Substitutions in an antibody Fv designed against a Cro/Cl family regulator

The target is a Cro/Cl family transcriptional regulator from Burkholderiales: MVLFDFTEWCNLAGMDQLKKFLMAMPVTERRAFAARCGTSYAFLRNVVYGQRTPGEKLCVAIWRESGGVVTRQVLRPNDWQDIWPELAQQTEIA

The starting Fv, numbered sequentially along each chain: VH: QITLKESGPTLVKPTQTLTLTCTFSGFSLSDSFNAVSWIRQPPGKALEWLASITFDDRKMNNPSLKSRLTVTKDTSKNQVVLTMTNMDPVDTATYYCARLTTAGGKYVVLDVWGQGTLVTVSS VL: DIQMTQSPSSLSTSVGDRVTITCRASQGIKKHLAWYQQKPGKAPKLLIYAASTLQSGVASRFSGSGSGTDFTFTISSLQPEDVATYFCQQSGGSSLTFGQGTKLEIK

Nothing here is measured in a lab; structures and outcomes alike are computed predictions.

The first mutant carries H:Thr102→Leu and H:Gly105→Ser in CDR-H3 (H: and L: mark the binder's heavy and light chains; target residues have no prefix). The threonine rests against Trp9 and Cys10, while the glycine grazes Cys10, Gln73, Pro77 and Trp80. Predicted binding after these substitutions is stronger, so this becomes the template, the best design so far and the base for further changes. Both positions keep their partners, and L:His32 now meets Thr7. Leucine may suit the nonpolar Trp9 and Cys10 better, but its effect cannot be separated from the serine's.

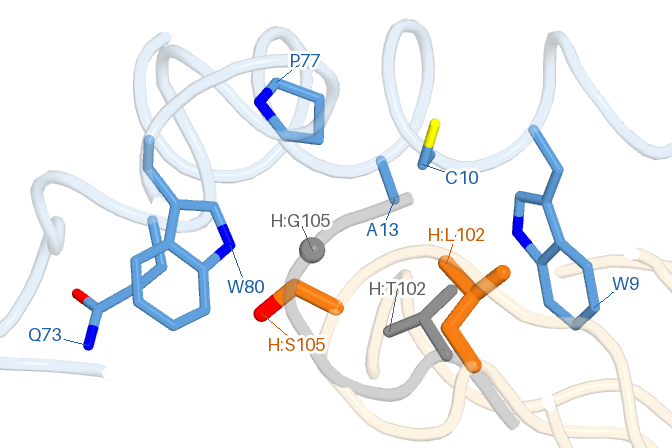
H:Thr102→Leu and H:Gly105→Ser, with old side chains gray, new ones orange, and target residues, including Trp9, Cys10 and Trp80, blue. Dashes in these pictures mark polar contacts in a single prediction; some don't hold up in repeat predictions, and the text doesn't count them.

L:Leu96→Tyr alters a CDR-L3 residue lying against Phe6. It leaves the Fv a weaker predicted binder and is dropped. Tyrosine still touches Phe6, but H:Trp49 and H:Leu100 no longer do, suggesting that the larger ring disturbs the pocket around Phe6.

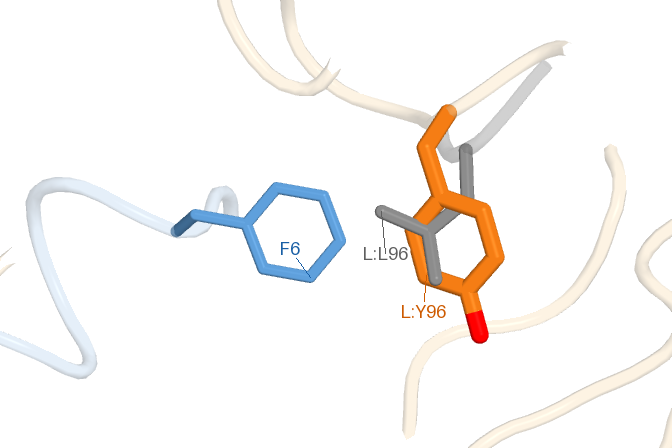
L:Leu96→Tyr beside Phe6, with the old binder laid onto the new pose.

Next come H:Phe33→Tyr in CDR-H1, where phenylalanine contacts Ala13, Gln17 and Val74, and H:Lys106→Met in CDR-H3, where lysine meets Asn78. This mutant's computed binding is on par with that of the template, which stays. Methionine reaches Pro77 and Trp80, while tyrosine gives up Val74 and L:Gly93 loses its backbone hydrogen bond with Phe6. Gains and losses may cancel.

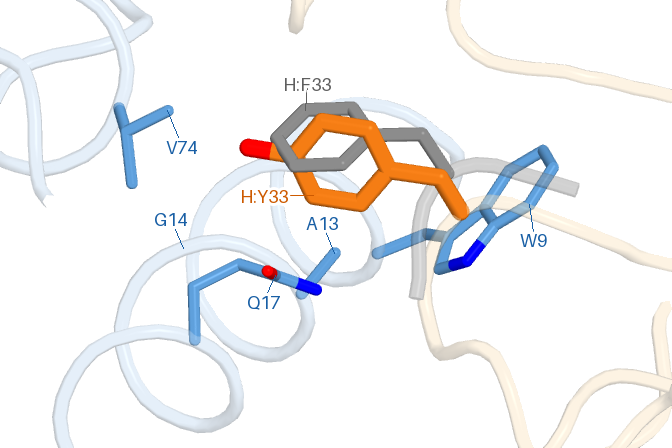
H:Phe33→Tyr near Ala13, Gln17 and Val74.

H:Lys106→Met returns with H:Met60→Leu in CDR-H2 and L:His32→Asn in CDR-L1. The lysine touches Asn78, the old methionine Phe4 and Phe6, and the histidine Thr7. With this trio, the Fv is predicted to bind more tightly, and it becomes the template. In a shifted pose, H:Met106 lies among Cys10, Gln73, Val74 and Pro77, H:Leu60 adds Asp5, and L:Asn32 hydrogen-bonds to Gln81. That largely nonpolar patch plausibly suits methionine, though the same substitution brought no net gain in the previous mutant, so credit stays with the combination.

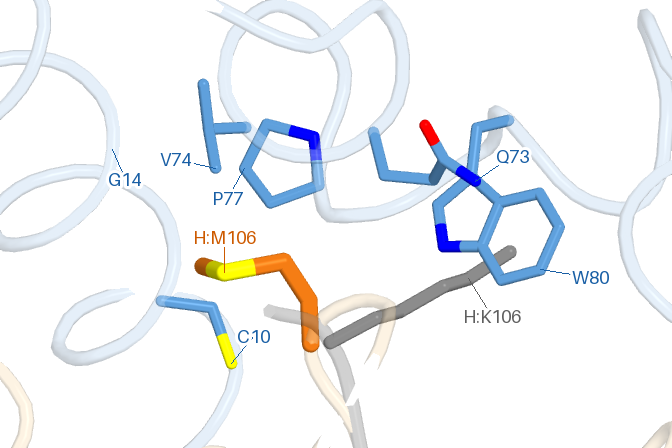
H:Lys106→Met near Cys10, Gln73, Val74 and Pro77, with the old binder laid onto the new pose.

The next mutant combines H:Asn34→Ser in CDR-H1 with L:Gly93→Arg and L:Leu96→Val in CDR-L3. The asparagine skims Trp9, the glycine skims Phe6, and the leucine sits against Phe6. Modelled binding afterward is weaker, and the template stands. Serine still skims Trp9, valine keeps Phe6, and arginine's backbone hydrogen-bonds to that of Phe6. These contacts do not explain the loss, although the shorter valine may fill the pocket less well.

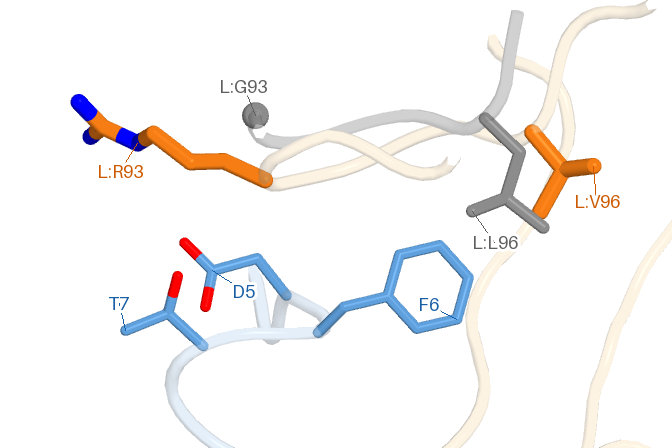
L:Gly93→Arg and L:Leu96→Val near Asp5, Phe6 and Thr7.

H:Ala103→Thr changes a CDR-H3 residue with no lasting target contact. It makes the Fv a stronger predicted binder and joins the template. Threonine hydrogen-bonds to Glu92, which also gains hydrogen bonds from the side chain and backbone of H:Ser105 and a contact with framework L:Tyr49. Alanine has no hydroxyl to offer a carboxylate, and adding one probably holds Glu92 where these neighbors can reach it.

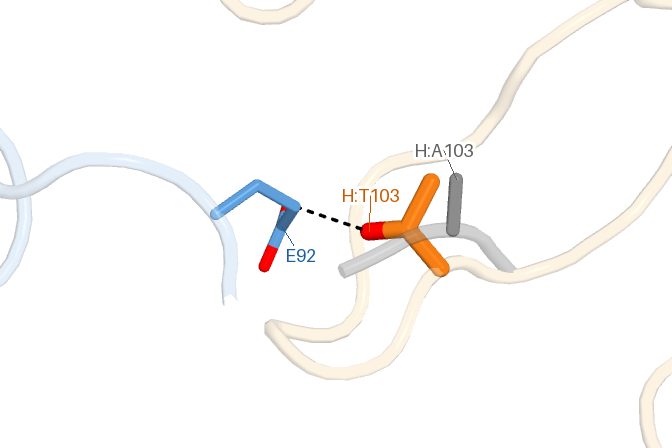
H:Ala103→Thr beside Glu92.

H:Leu60→Met and H:Leu102→Arg replace two leucines, the first touching Phe4, Asp5 and Phe6, the second Trp9 and Cys10. This mutant's expected binding is far weaker than the template's, and it is discarded. Its pose is too uncertain for contacts to be read. A likely cause is arginine's long, charged side chain, which would be costly to bury against Trp9 and Cys10.

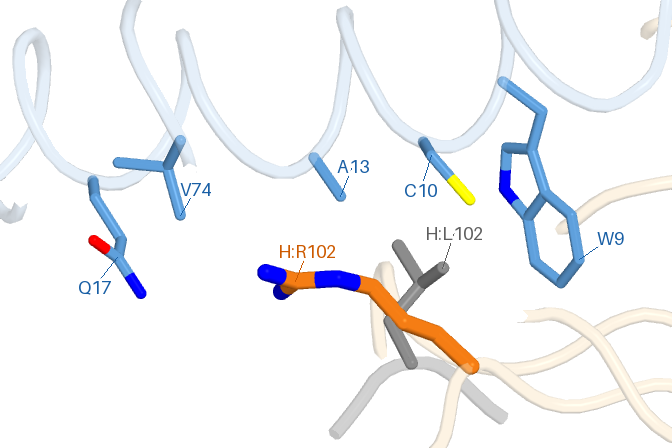
H:Leu102→Arg with Trp9, Cys10, Ala13 and Val74.

H:Lys59→Trp and H:Leu60→Arg in CDR-H2 accompany L:Lys30→Arg in CDR-L1. H:Lys59 brushes Phe4, and H:Leu60 spans Phe4 to Phe6. L:Lys30 touches Gln81, hydrogen-bonds to the Asn78 backbone and forms a salt bridge with Asp82. So changed, the Fv is predicted to bind much like the template, which is retained. Tryptophan reaches Met1 and Leu3, H:Arg60 loses Phe6 as H:Ser52 picks it up, and L:Arg30 preserves lysine's interactions, as its shared charge would suggest.

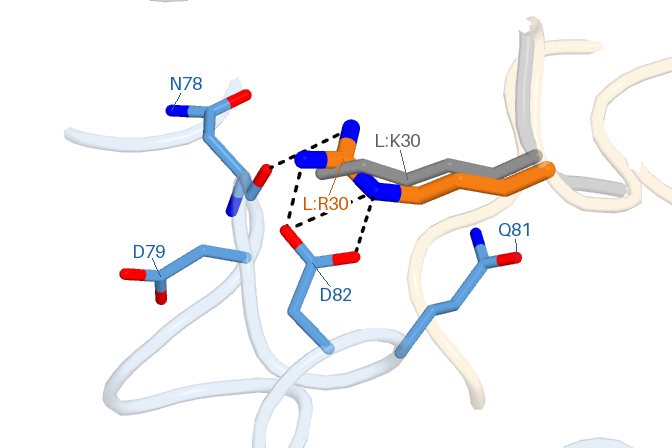
L:Lys30→Arg near Asn78, Gln81 and Asp82.

H:Arg58→Ser in CDR-H2 is paired with H:Val108→Trp in CDR-H3. The arginine contacts Phe4 and forms a salt bridge with Glu8; the valine contacts Trp9. Predicted binding after both is about the same, and neither is kept. The pose shifts: serine meets Trp9, while tryptophan touches Phe6, Trp9 and Cys10 and hydrogen-bonds to the Phe6 backbone. This may offset losing the salt bridge and the hold of H:Ala35 and H:Phe55 on Trp9.

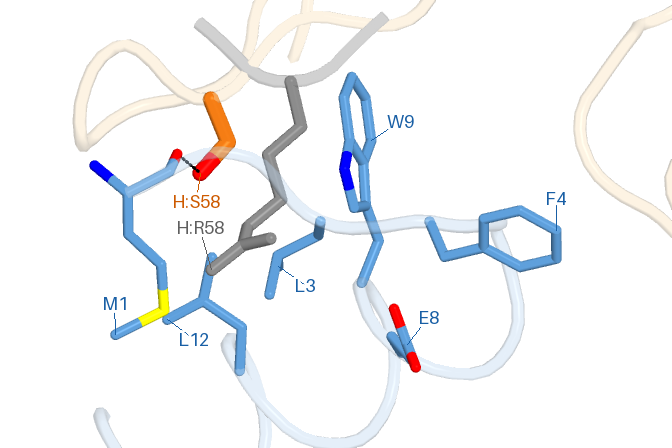
H:Arg58→Ser near Phe4, Glu8 and Trp9.

H:Phe33→Lys and H:Ala35→Val both fall in CDR-H1, where phenylalanine lies on Ala13 and Gln17 and alanine on Trp9. They leave an about equally good predicted binder, and the template is unchanged. Valine keeps Trp9, but lysine only grazes Trp9 and Gln17. Either the ring contributes little or valine compensates.

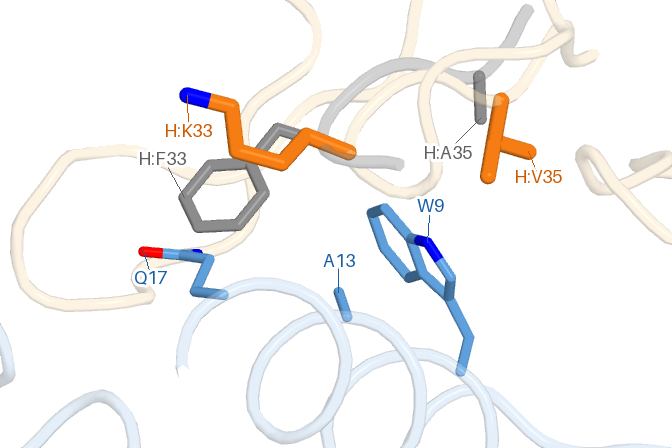
H:Phe33→Lys and H:Ala35→Val near Trp9, Ala13 and Gln17.

H:Lys59→Met replaces a residue that scarcely reaches Phe4. This mutant's modelled binding is on par with the template's, so lysine stays. Methionine is just as peripheral, which probably explains why the charge matters little.

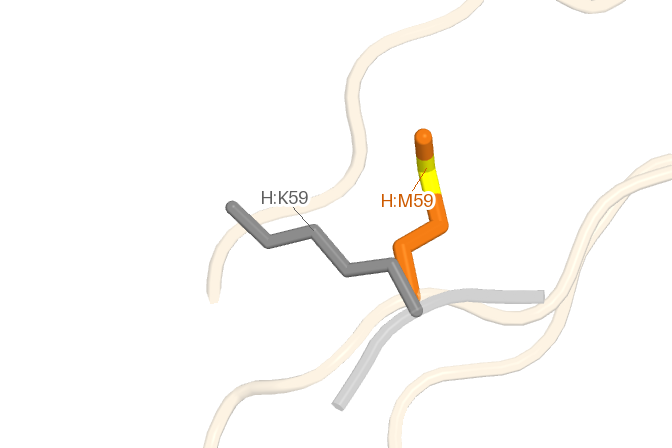
H:Lys59→Met, with no target residue close enough to draw.

H:Leu60→Met is now made alone, where leucine meets Phe4, Asp5 and Phe6. The Fv is expected to bind much like the template, and leucine remains. Methionine keeps the same partners, although the salt bridge from H:Arg58 to Glu8 disappears. This tolerance points to H:Leu102→Arg as the source of the earlier large loss.

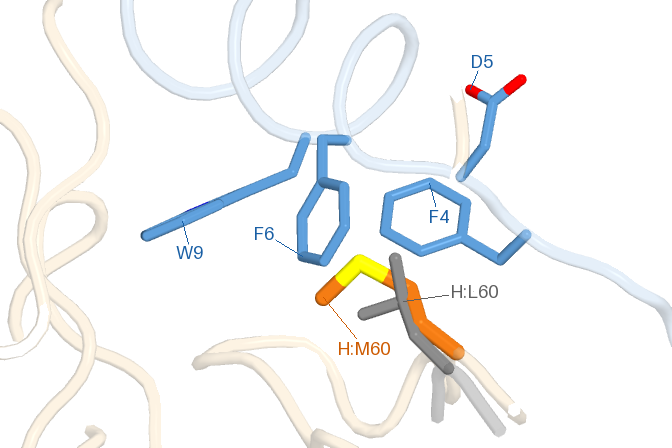
H:Leu60→Met near Phe4, Asp5 and Phe6.

H:Phe33→Tyr, also alone, adds a hydroxyl to the ring touching Ala13 and Gln17. Computed binding afterward is about the same, and the template holds. Tyrosine keeps both contacts, its hydroxyl apparently finding no partner. The Glu8 salt bridge again lapses without evident cost.

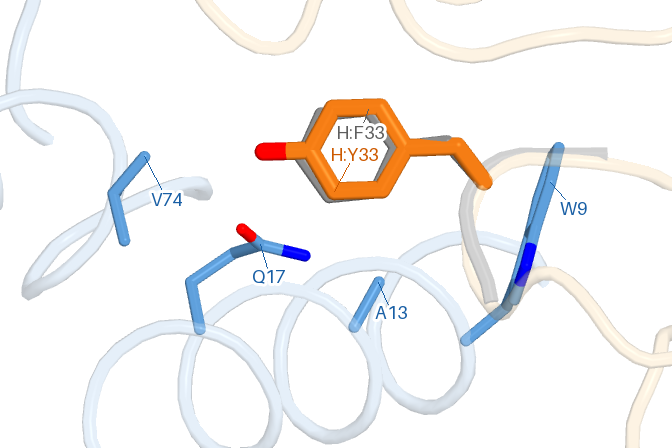
H:Phe33→Tyr near Trp9, Ala13 and Gln17.

L:Lys30→Ala and L:Lys31→Val in CDR-L1 come with L:Gly93→Leu. L:Lys30 engages Asn78, Gln81 and Asp82, L:Lys31 touches Ala88 and hydrogen-bonds through its backbone to Gln81, and the glycine brushes Phe6. The substitutions leave a comparable predicted binder and are not adopted. Alanine makes no stable contact, valine grazes Gln81, and leucine grazes Asp5 and Phe6. Meanwhile H:Tyr107 gains a hydrogen bond to Gln81 and H:Val108 reaches Phe6, perhaps making up for the lysines.

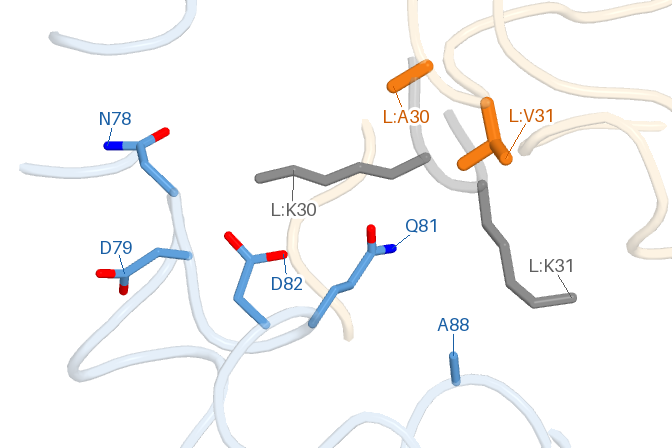
L:Lys30→Ala and L:Lys31→Val near Asn78, Gln81, Asp82 and Ala88.

Another mutant joins H:Phe33→Asn, H:Tyr107→Phe and L:Lys30→Thr. The phenylalanine contacts Ala13 and Gln17, the CDR-H3 tyrosine Trp80 and Gln81, and the lysine Asn78, Gln81 and Asp82. Its predicted binding is weaker than the template's, and it is set aside. Asparagine makes only glancing contacts, H:Phe107 keeps both partners, threonine holds only Gln81, now with a hydrogen bond, and H:Ser105 loses its bond to Gln73. Since earlier mutants tolerate losing H:Phe33 or L:Lys30, the missing tyrosine hydroxyl or the accumulated losses may be responsible.

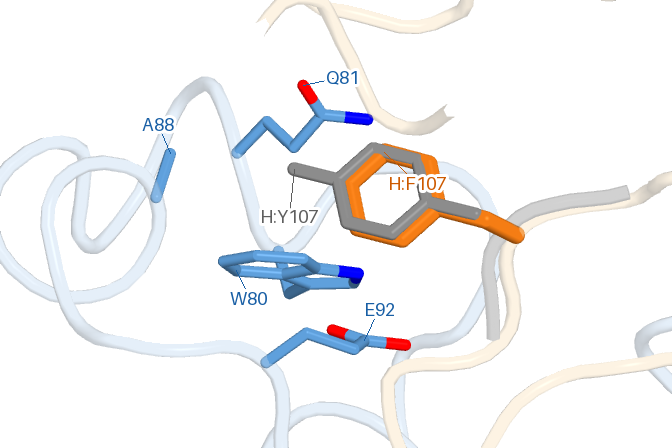
H:Tyr107→Phe near Trp80, Gln81, Ala88 and Glu92.

L:Ser94→Lys lengthens a CDR-L3 residue that lightly touches Asp5 and Phe6. With it, the Fv is predicted to bind much like the template, so serine stays. Lysine forms a salt bridge with Asp5 while the one to Glu8 is lost. The two may cancel, or competition from water may make both worth little.

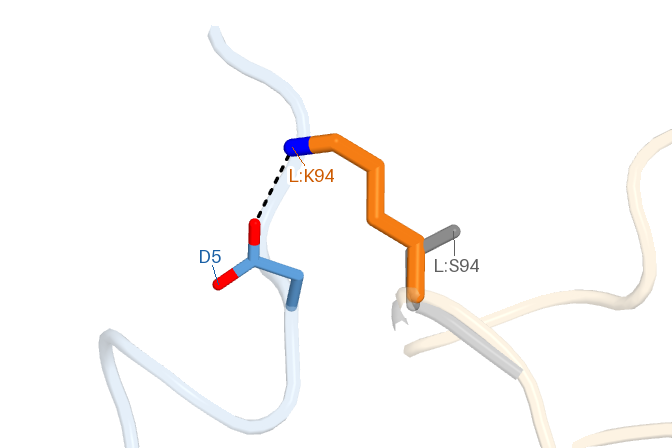
L:Ser94→Lys beside Asp5.

The best design carries H:Met60→Leu, H:Thr102→Leu, H:Ala103→Thr, H:Gly105→Ser, H:Lys106→Met and L:His32→Asn. Its interface is confidently modelled, and its predicted binding is far stronger than that of the starting Fv.

Its sequence: VH: QITLKESGPTLVKPTQTLTLTCTFSGFSLSDSFNAVSWIRQPPGKALEWLASITFDDRKLNNPSLKSRLTVTKDTSKNQVVLTMTNMDPVDTATYYCARLTLTGSMYVVLDVWGQGTLVTVSS VL: DIQMTQSPSSLSTSVGDRVTITCRASQGIKKNLAWYQQKPGKAPKLLIYAASTLQSGVASRFSGSGSGTDFTFTISSLQPEDVATYFCQQSGGSSLTFGQGTKLEIK

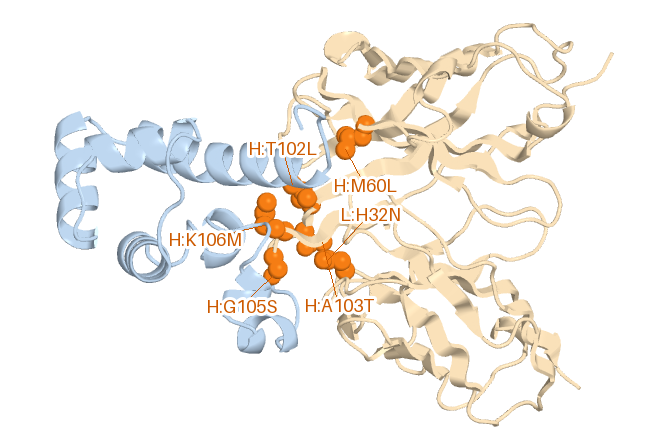
The final complex, with the target pale blue, the binder pale orange, and side chains that differ from the start as orange spheres.

The predictions favor a snug, largely nonpolar surface around the target's Phe6 and Trp9. H:Trp49, H:Leu60, H:Leu100 and L:Leu96 surround Phe6, while H:Ala35, H:Thr54, H:Phe55, H:Leu100, H:Leu102 and H:Val108 cover Trp9. They also favor hydroxyl donors facing Glu92: H:Thr103, the only gain traced to a single substitution, supported by H:Ser105. H:Met106 by Val74 and Pro77 and L:Asn32 are favored as part of a combination, and H:Tyr107 is best kept against Trp80 and Gln81.

The predictions argue against tyrosine in place of L:Leu96, possibly valine too, and, by inference, most strongly against arginine in place of H:Leu102. Methionine can stand in for H:Leu60 or H:Lys59, and tyrosine for H:Phe33. Salt bridges to Asp5, Glu8 or Asp82 can come or go with little net change, so the predictions favor fitting the aromatic residues and hydrogen-bonding to Glu92 over adding charge pairs.